Client: How does a binder persuade a surface of mixed greasy and charged side chains to give up its water? My target is an FHA domain-containing protein, possibly just one domain of it.

Target: MSLHKYVFTVISGPDIGRIFELEVGRTLLGRLEEQPDDPEDVRRWTFLDKTVSRVHAELVLKDPGVPVLNHLSKTNDTFVNKRRITSENLQDGQVFQMGQTAVLMEVVQRVSRKN

Starting minibinder, 87 residues: QYFKEFFDEHFYIARAEELVVARLDDEDEVDEILEELRSALEKFPEYRIKRVDNYILVWIPPEDVDEVFRIIKRVMEEYLEEEEEAQ

Predicted structure:
Amino acid sequence: MSLHKYVFTVISGPDIGRIFELEVGRTLLGRLEEQPDDPEDVRRWTFLDKTVSRVHAELVLKDPGVPVLNHLSKTNDTFVNKRRITSENLQDGQVFQMGQTAVLMEVVQRVSRKN
Amino acid sequence: QYFKEFFDEHFYIARAEELVVARLDDEDEVDEILEELRSALEKFPEYRIKRVDNYILVWIPPEDVDEVFRIIKRVMEEYLEEEEEAQ
Repeated sequence: MSLHKYVFTVISGPDIGRIFELEVGRTLLGRLEEQPDDPEDVRRWTFLDKTVSRVHAELVLKDPGVPVLNHLSKTNDTFVNKRRITSENLQDGQVFQMGQTAVLMEVVQRVSRKN
Repeated sequence: QYFKEFFDEHFYIARAEELVVARLDDEDEVDEILEELRSALEKFPEYRIKRVDNYILVWIPPEDVDEVFRIIKRVMEEYLEEEEEAQ
């Protein structure tokens, strides 16, 4: 049973309030929706913000591990705390930016007791 | 899905179904405004408020989100008015 989960909340732009839970593996971030030729083990988070690239960035999570944000777009930058990044290990409370879309990551400890 | 936002020359505020976000241009003033918001929001039974850089985030039940949005917008506007008077 995993003791932690990584919750991403959109805090600016047209997708504000959307919440994603990151799963182990590779997740693509962008405007492009699921494609017929997508590998089965690749997920997509699709944003409405037209200033986000079609394929903008990715999140990679290994078990064990922390989320790694990798920049992919050839035309637009990805920022963490206003700093342009290529690859960044994300920490609890960090915000990353793609176009007008800002996303907060929180590490949530899963605490559940069932009878 | 109930996205709404306002851009002002001094601040940004937006809301969704369960979240209100305010972004200030000046990070140095965020803590003062945050304290005013904690006081103004005490009457709500359930909310979570958090600062991240120059963002203030309020998670609140959907039935309260419109009122909380109006409160936050008012606090931000009053803050700007006070700054102009102080010169």

Consultant: Generally, it must cover nonpolar groups snugly and find partners for charged ones. Every structure here is a computed model, and every binding outcome a prediction drawn from one, not a measurement. All swaps are in the binder, as is any residue I don't assign to the target.

Client: What does p.Arg15His do?

Consultant: Arg15 is in strand 2, with unknown contacts because the starting design has no reliable placement on the target. The swap is predicted to be neutral. Placement stays uncertain, and the parent sequence, meaning the best design so far, stands.

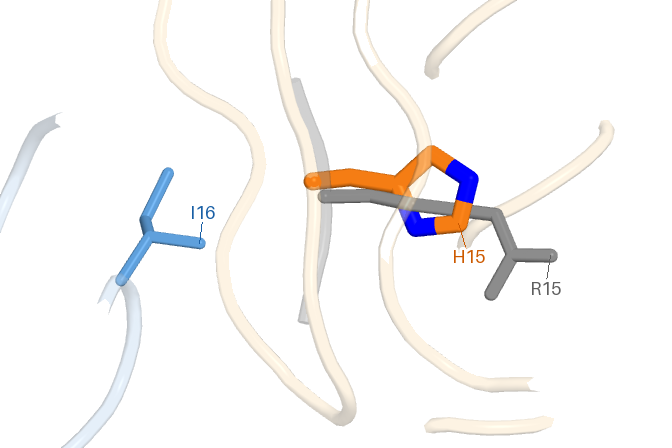
The p.Arg15His swap near target Ile16, with the old side chain gray, the new one orange and target residues blue. Dashes in these pictures mark polar contacts in a single prediction; the text follows the consensus of the predictions, so the two can differ.

Client: And p.Tyr12Glu + p.Glu77Lys?

Consultant: These lie in strand 2 and helix 2, again without known partners. The mutant comes out about level and is not kept. Neither new side chain holds a consistent target contact.

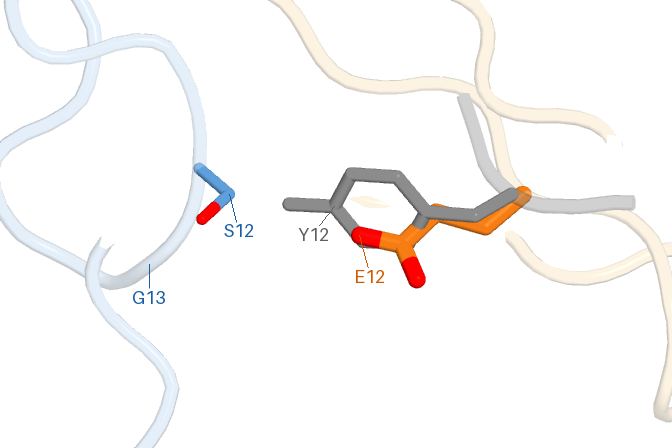
The p.Tyr12Glu swap with target Ser12 and Gly13.

Client: What about p.Leu19Ala?

Consultant: Leu19, in strand 3, has no assignable contacts. Shortening it is disfavored by the calculation. The mutant cannot be placed reliably either, so contacts offer no explanation.

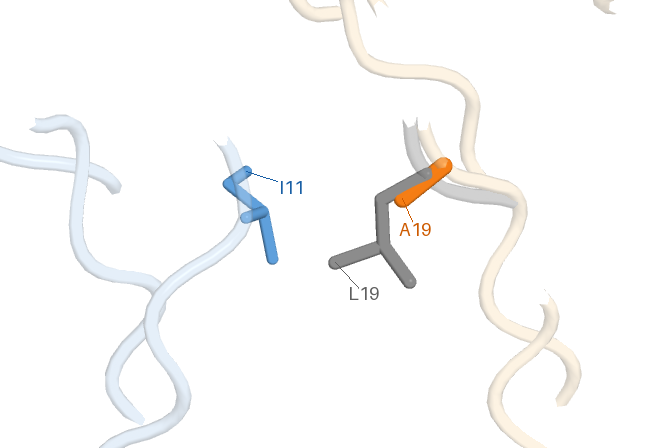
The p.Leu19Ala swap near target Ile11, with the old binder laid onto the new pose.

Client: How does p.Phe3Tyr fare?

Consultant: This adds a hydroxyl to a loop residue of unknown contacts, and is expected to leave affinity about unchanged. Tyr3 finds no lasting target partner, and Phe3 stays.

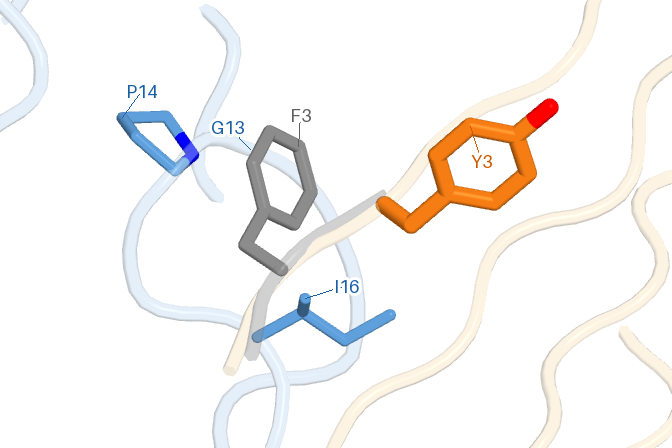
The p.Phe3Tyr swap with target Gly13, Pro14 and Ile16.

Client: And p.Val21Ile + p.Glu27Lys?

Consultant: Val21 in strand 3 grows and Glu27 in helix 1 reverses charge; what either touches is unresolved. The pair comes out behind in the prediction. Its placement is also uncertain, and neither swap can be blamed alone.

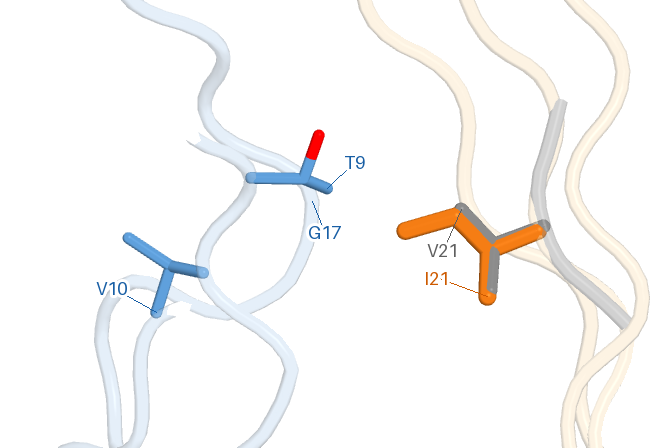
The p.Val21Ile swap near target Thr9, Val10 and Gly17, with the old binder laid onto the new pose.

Client: What of p.Ala14Ile + p.Tyr55Ser?

Consultant: These are in strands 2 and 5, with contacts likewise undefined. Together they are predicted to be deleterious, and no trustworthy complex shows why.

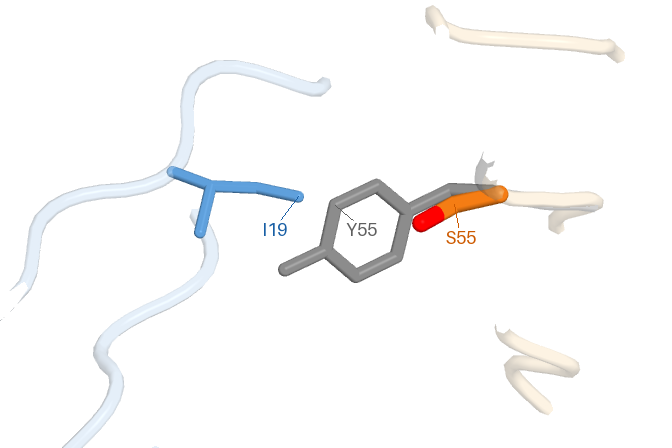
The p.Tyr55Ser swap near target Ile19, with the old binder laid onto the new pose.

Client: And p.Leu57Val?

Consultant: Leu57 sits in strand 5, its partners unknown. This swap is favored by the calculation and enters the parent sequence. The binder now has a defined placement, with Val57 against target Ile11. Valine's short, beta-branched side chain suits strands and may let the surfaces settle together.

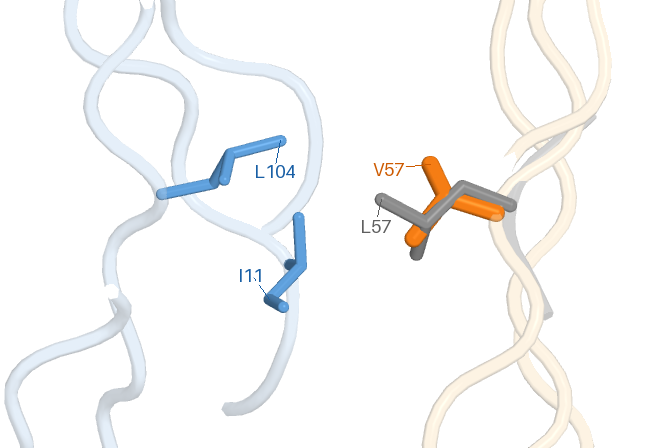
The p.Leu57Val swap with target Ile11 and Leu104.

Client: What happens with p.Arg48Asn + p.Trp59Tyr?

Consultant: Arg48 in strand 4 forms a salt bridge with target Glu106, and Trp59 in strand 5 rests on target Leu104. The combination is expected to reduce affinity. Placement becomes uncertain again, perhaps through the lost charge, the smaller ring or both.

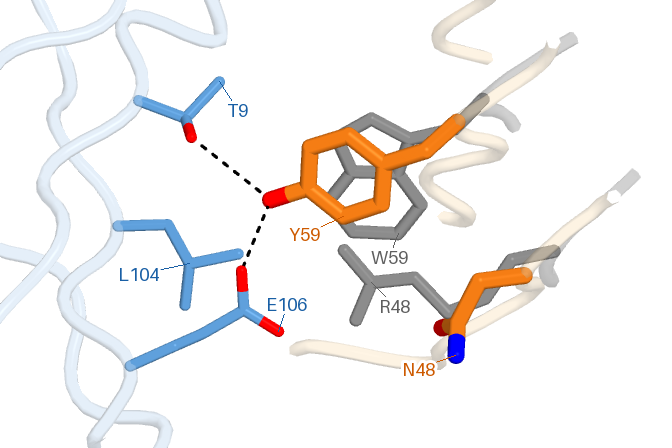
The p.Arg48Asn + p.Trp59Tyr swaps with target Thr9, Leu104 and Glu106.

Client: How about p.Lys50Arg?

Consultant: Lys50, in strand 4, pairs with target Glu106. The mutant comes out far ahead in the prediction and becomes the parent sequence. Arg50 bridges to target Asp92 as well as Glu106, and Trp59 gains contact with that glutamate. Since the charge is unchanged, the likely advantage is arginine's longer reach and broad guanidinium group, which can span neighboring carboxylates.

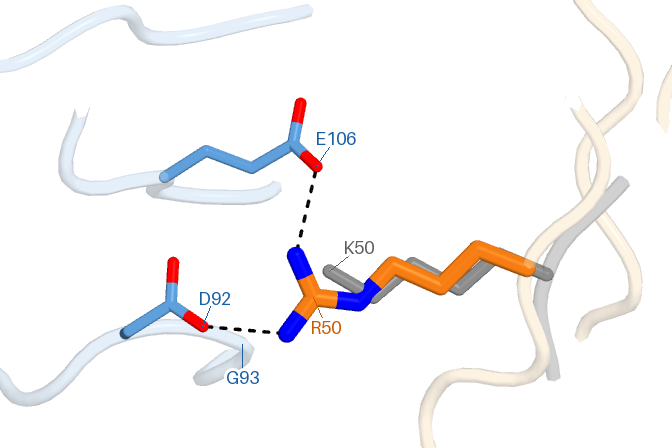
The p.Lys50Arg swap with target Asp92, Gly93 and Glu106.

Client: And p.Leu19Phe?

Consultant: In this parent sequence, Leu19 just grazes target Thr9, Val10, Ile16 and Gly17. The swap is strongly disfavored by the calculation. Phe19 presses against target Thr9, Ile11, Ile16 and Gly17, but Val21 loses its hold on target Ile16. The ring may win its contacts by displacing better packing nearby.

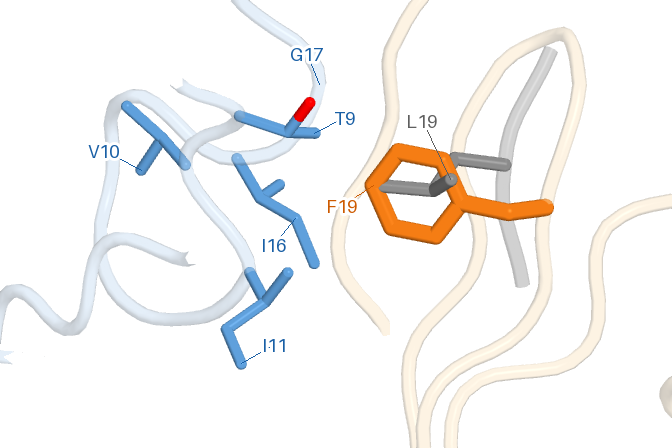
The p.Leu19Phe swap with target Thr9, Val10, Ile11, Ile16 and Gly17.

Client: What does p.Leu19Arg do?

Consultant: It replaces the same lightly touching leucine with a long cation, and is expected to reduce affinity sharply. No dependable placement remains, possibly because this uncharged patch cannot repay the cost of stripping water from a charge.

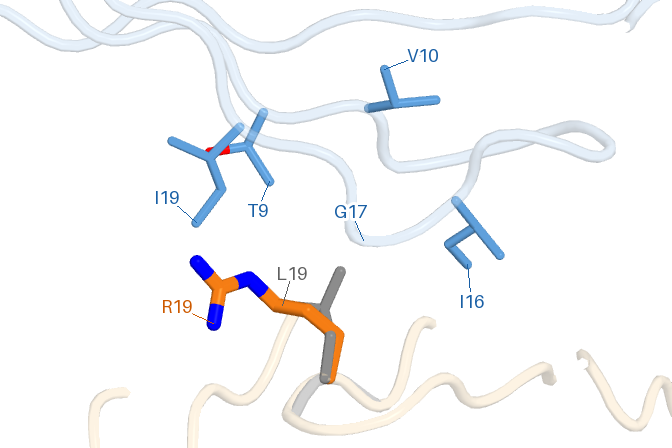
The p.Leu19Arg mutant laid onto the earlier design's pose, near target Thr9, Val10, Ile16, Gly17 and Ile19.

Client: And p.Leu19Lys?

Consultant: A slimmer cation takes over leucine's glancing position. It comes out far behind in the prediction, again without a clear placement. Taken with alanine, phenylalanine and arginine, this suggests the position suits a medium-sized nonpolar side chain.

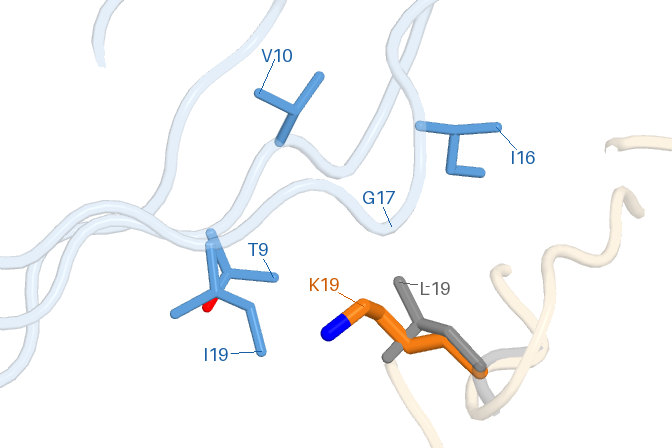
The p.Leu19Lys mutant laid onto the earlier design's pose, near target Thr9, Val10, Ile16, Gly17 and Ile19.

Client: What about p.Glu27Asp + p.Val52Ala?

Consultant: Glu27 forms a salt bridge with target Lys82, while Val52 in strand 4 lies against target Val95 and Leu104. The pair is predicted to be beneficial, and both join the parent sequence. Asp27 keeps the bridge, and Ala52 retains only target Leu104. Loop residue Asp53 now touches target Asn81 and pairs with target Lys82. Shorter side chains may let that loop approach, though neither swap earns the credit alone.

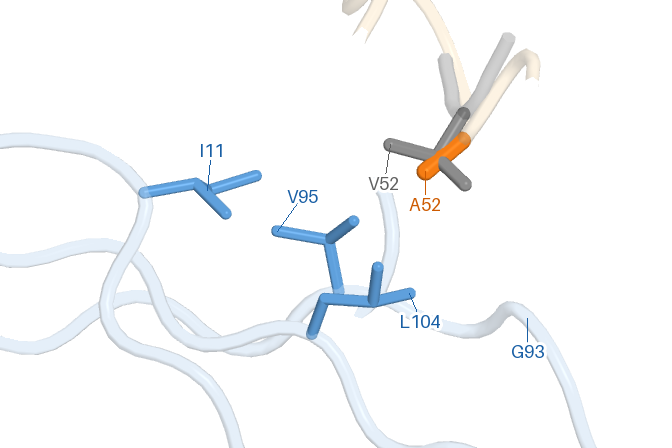
The p.Val52Ala swap with target Ile11, Gly93, Val95 and Leu104.

Client: And p.Ser39Glu?

Consultant: Ser39, in helix 1, has no persistent target contact. The swap is predicted to be neutral and is not kept. Glu39 also stays clear of the target, which probably explains the indifference.

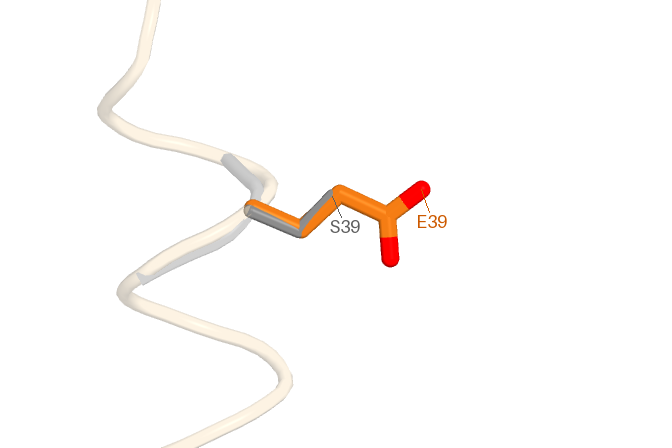
The p.Ser39Glu swap, with no target residue close enough to draw.

Client: How does p.Ala16Lys + p.Ile33Leu fare?

Consultant: Ala16 in strand 2 sits against target Ile16, whereas Ile33 in helix 1 has no regular target partner. The calculation disfavors this mutant. Lys16 still meets target Ile16, Leu33 remains unengaged, and Tyr55 gains contact with target Ala102, so the contacts don't explain the decline.

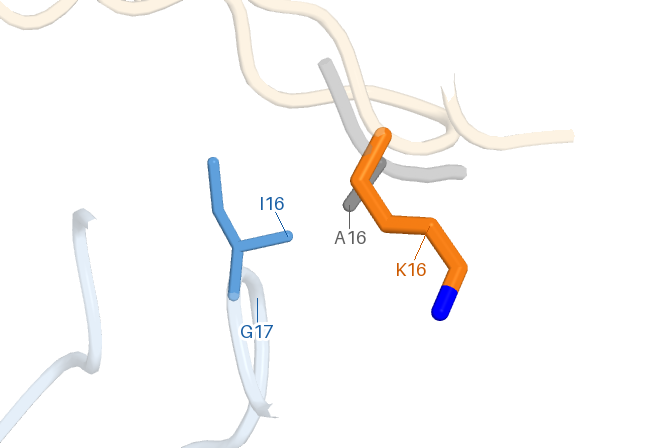
The p.Ala16Lys swap with target Ile16 and Gly17.

Client: And p.Ala16Lys + p.Glu42Lys?

Consultant: The same alanine on target Ile16 changes along with Glu42, a helix 1 residue that doesn't engage the target. This mutant comes out behind in the prediction. Lys16 keeps the contact and Lys42 makes none. The shared lysine, a charge beside a greasy side chain, is the natural suspect, but neither mutant isolates it.

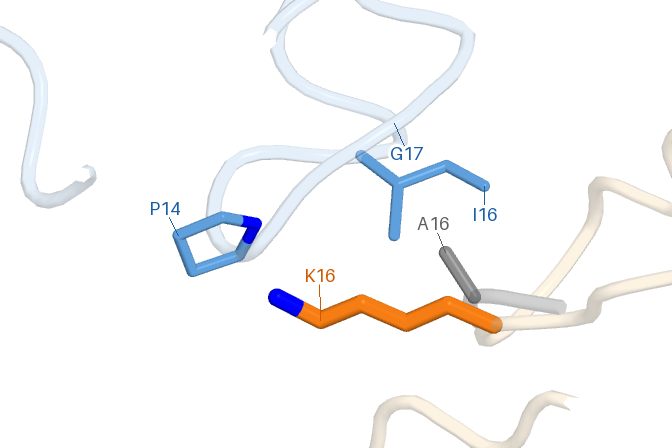
The p.Ala16Lys swap with target Pro14, Ile16 and Gly17.

Client: What of p.Arg48Asn + p.Arg50Lys?

Consultant: Both arginines pair with target Glu106, and Arg50 also with target Asp92. The combination is predicted to be strongly deleterious. Asn48 lets go of the target and Lys50 reaches only target Glu106, although Tyr55 picks up target Ala102. The thinner charge network is the probable cause. The earlier single swap implicates position 50, while the share of position 48 is unresolved.

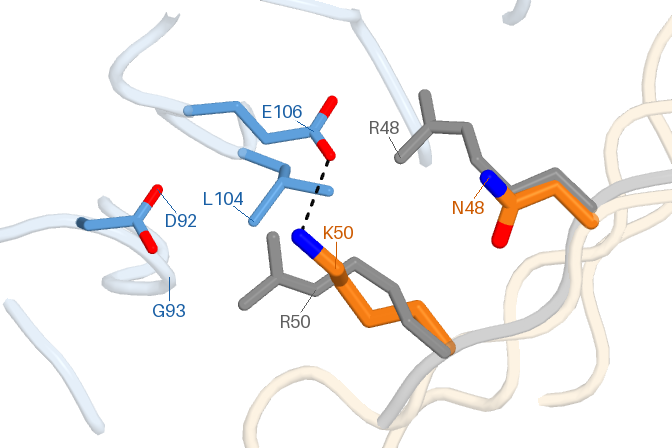
The p.Arg48Asn + p.Arg50Lys swaps with target Asp92, Gly93, Leu104 and Glu106.

Client: Which design is best overall?

Consultant: The one carrying p.Glu27Asp + p.Lys50Arg + p.Val52Ala + p.Leu57Val. It comes out far ahead of the start in the prediction, with a confidently modeled interface.

Its sequence: QYFKEFFDEHFYIARAEELVVARLDDDDEVDEILEELRSALEKFPEYRIRRADNYIVVWIPPEDVDEVFRIIKRVMEEYLEEEEEAQ

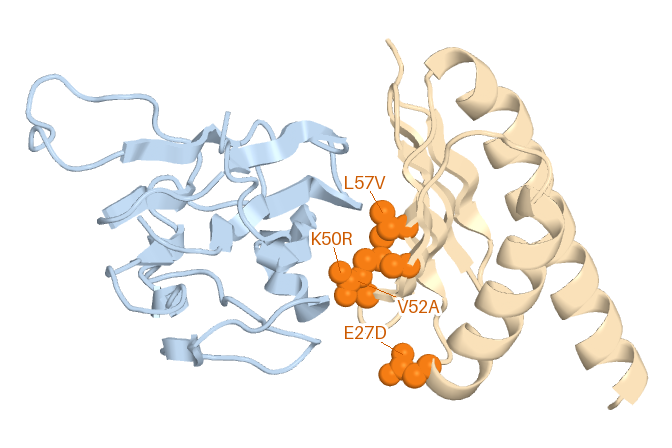
The whole final complex, with the target pale blue, the binder pale orange and side chains that differ from the start as orange spheres.

Client: So what does this target want from a binder?

Consultant: The predictions favor a closely fitting nonpolar sheet flanked by complementary charges. Val21, Tyr55 and Val57 cover target Ile11, with Tyr55 also on target Val95. Ala16 and Val21 meet target Ile16, while Ala52 and Trp59 meet target Leu104. Compact valine is preferred to leucine at 57.

For the charges, they favor arginine at 50, spanning target Asp92 and Glu106, with Arg48 alongside and the acidic Asp27 and Asp53 facing target Lys82.

They argue against making Leu19 tiny, aromatic or positively charged. Less firmly, since the evidence comes from paired swaps, they discourage lysine at 16 and the loss of Arg48 or Trp59. Extra bulk or an added contact does not by itself improve predicted binding.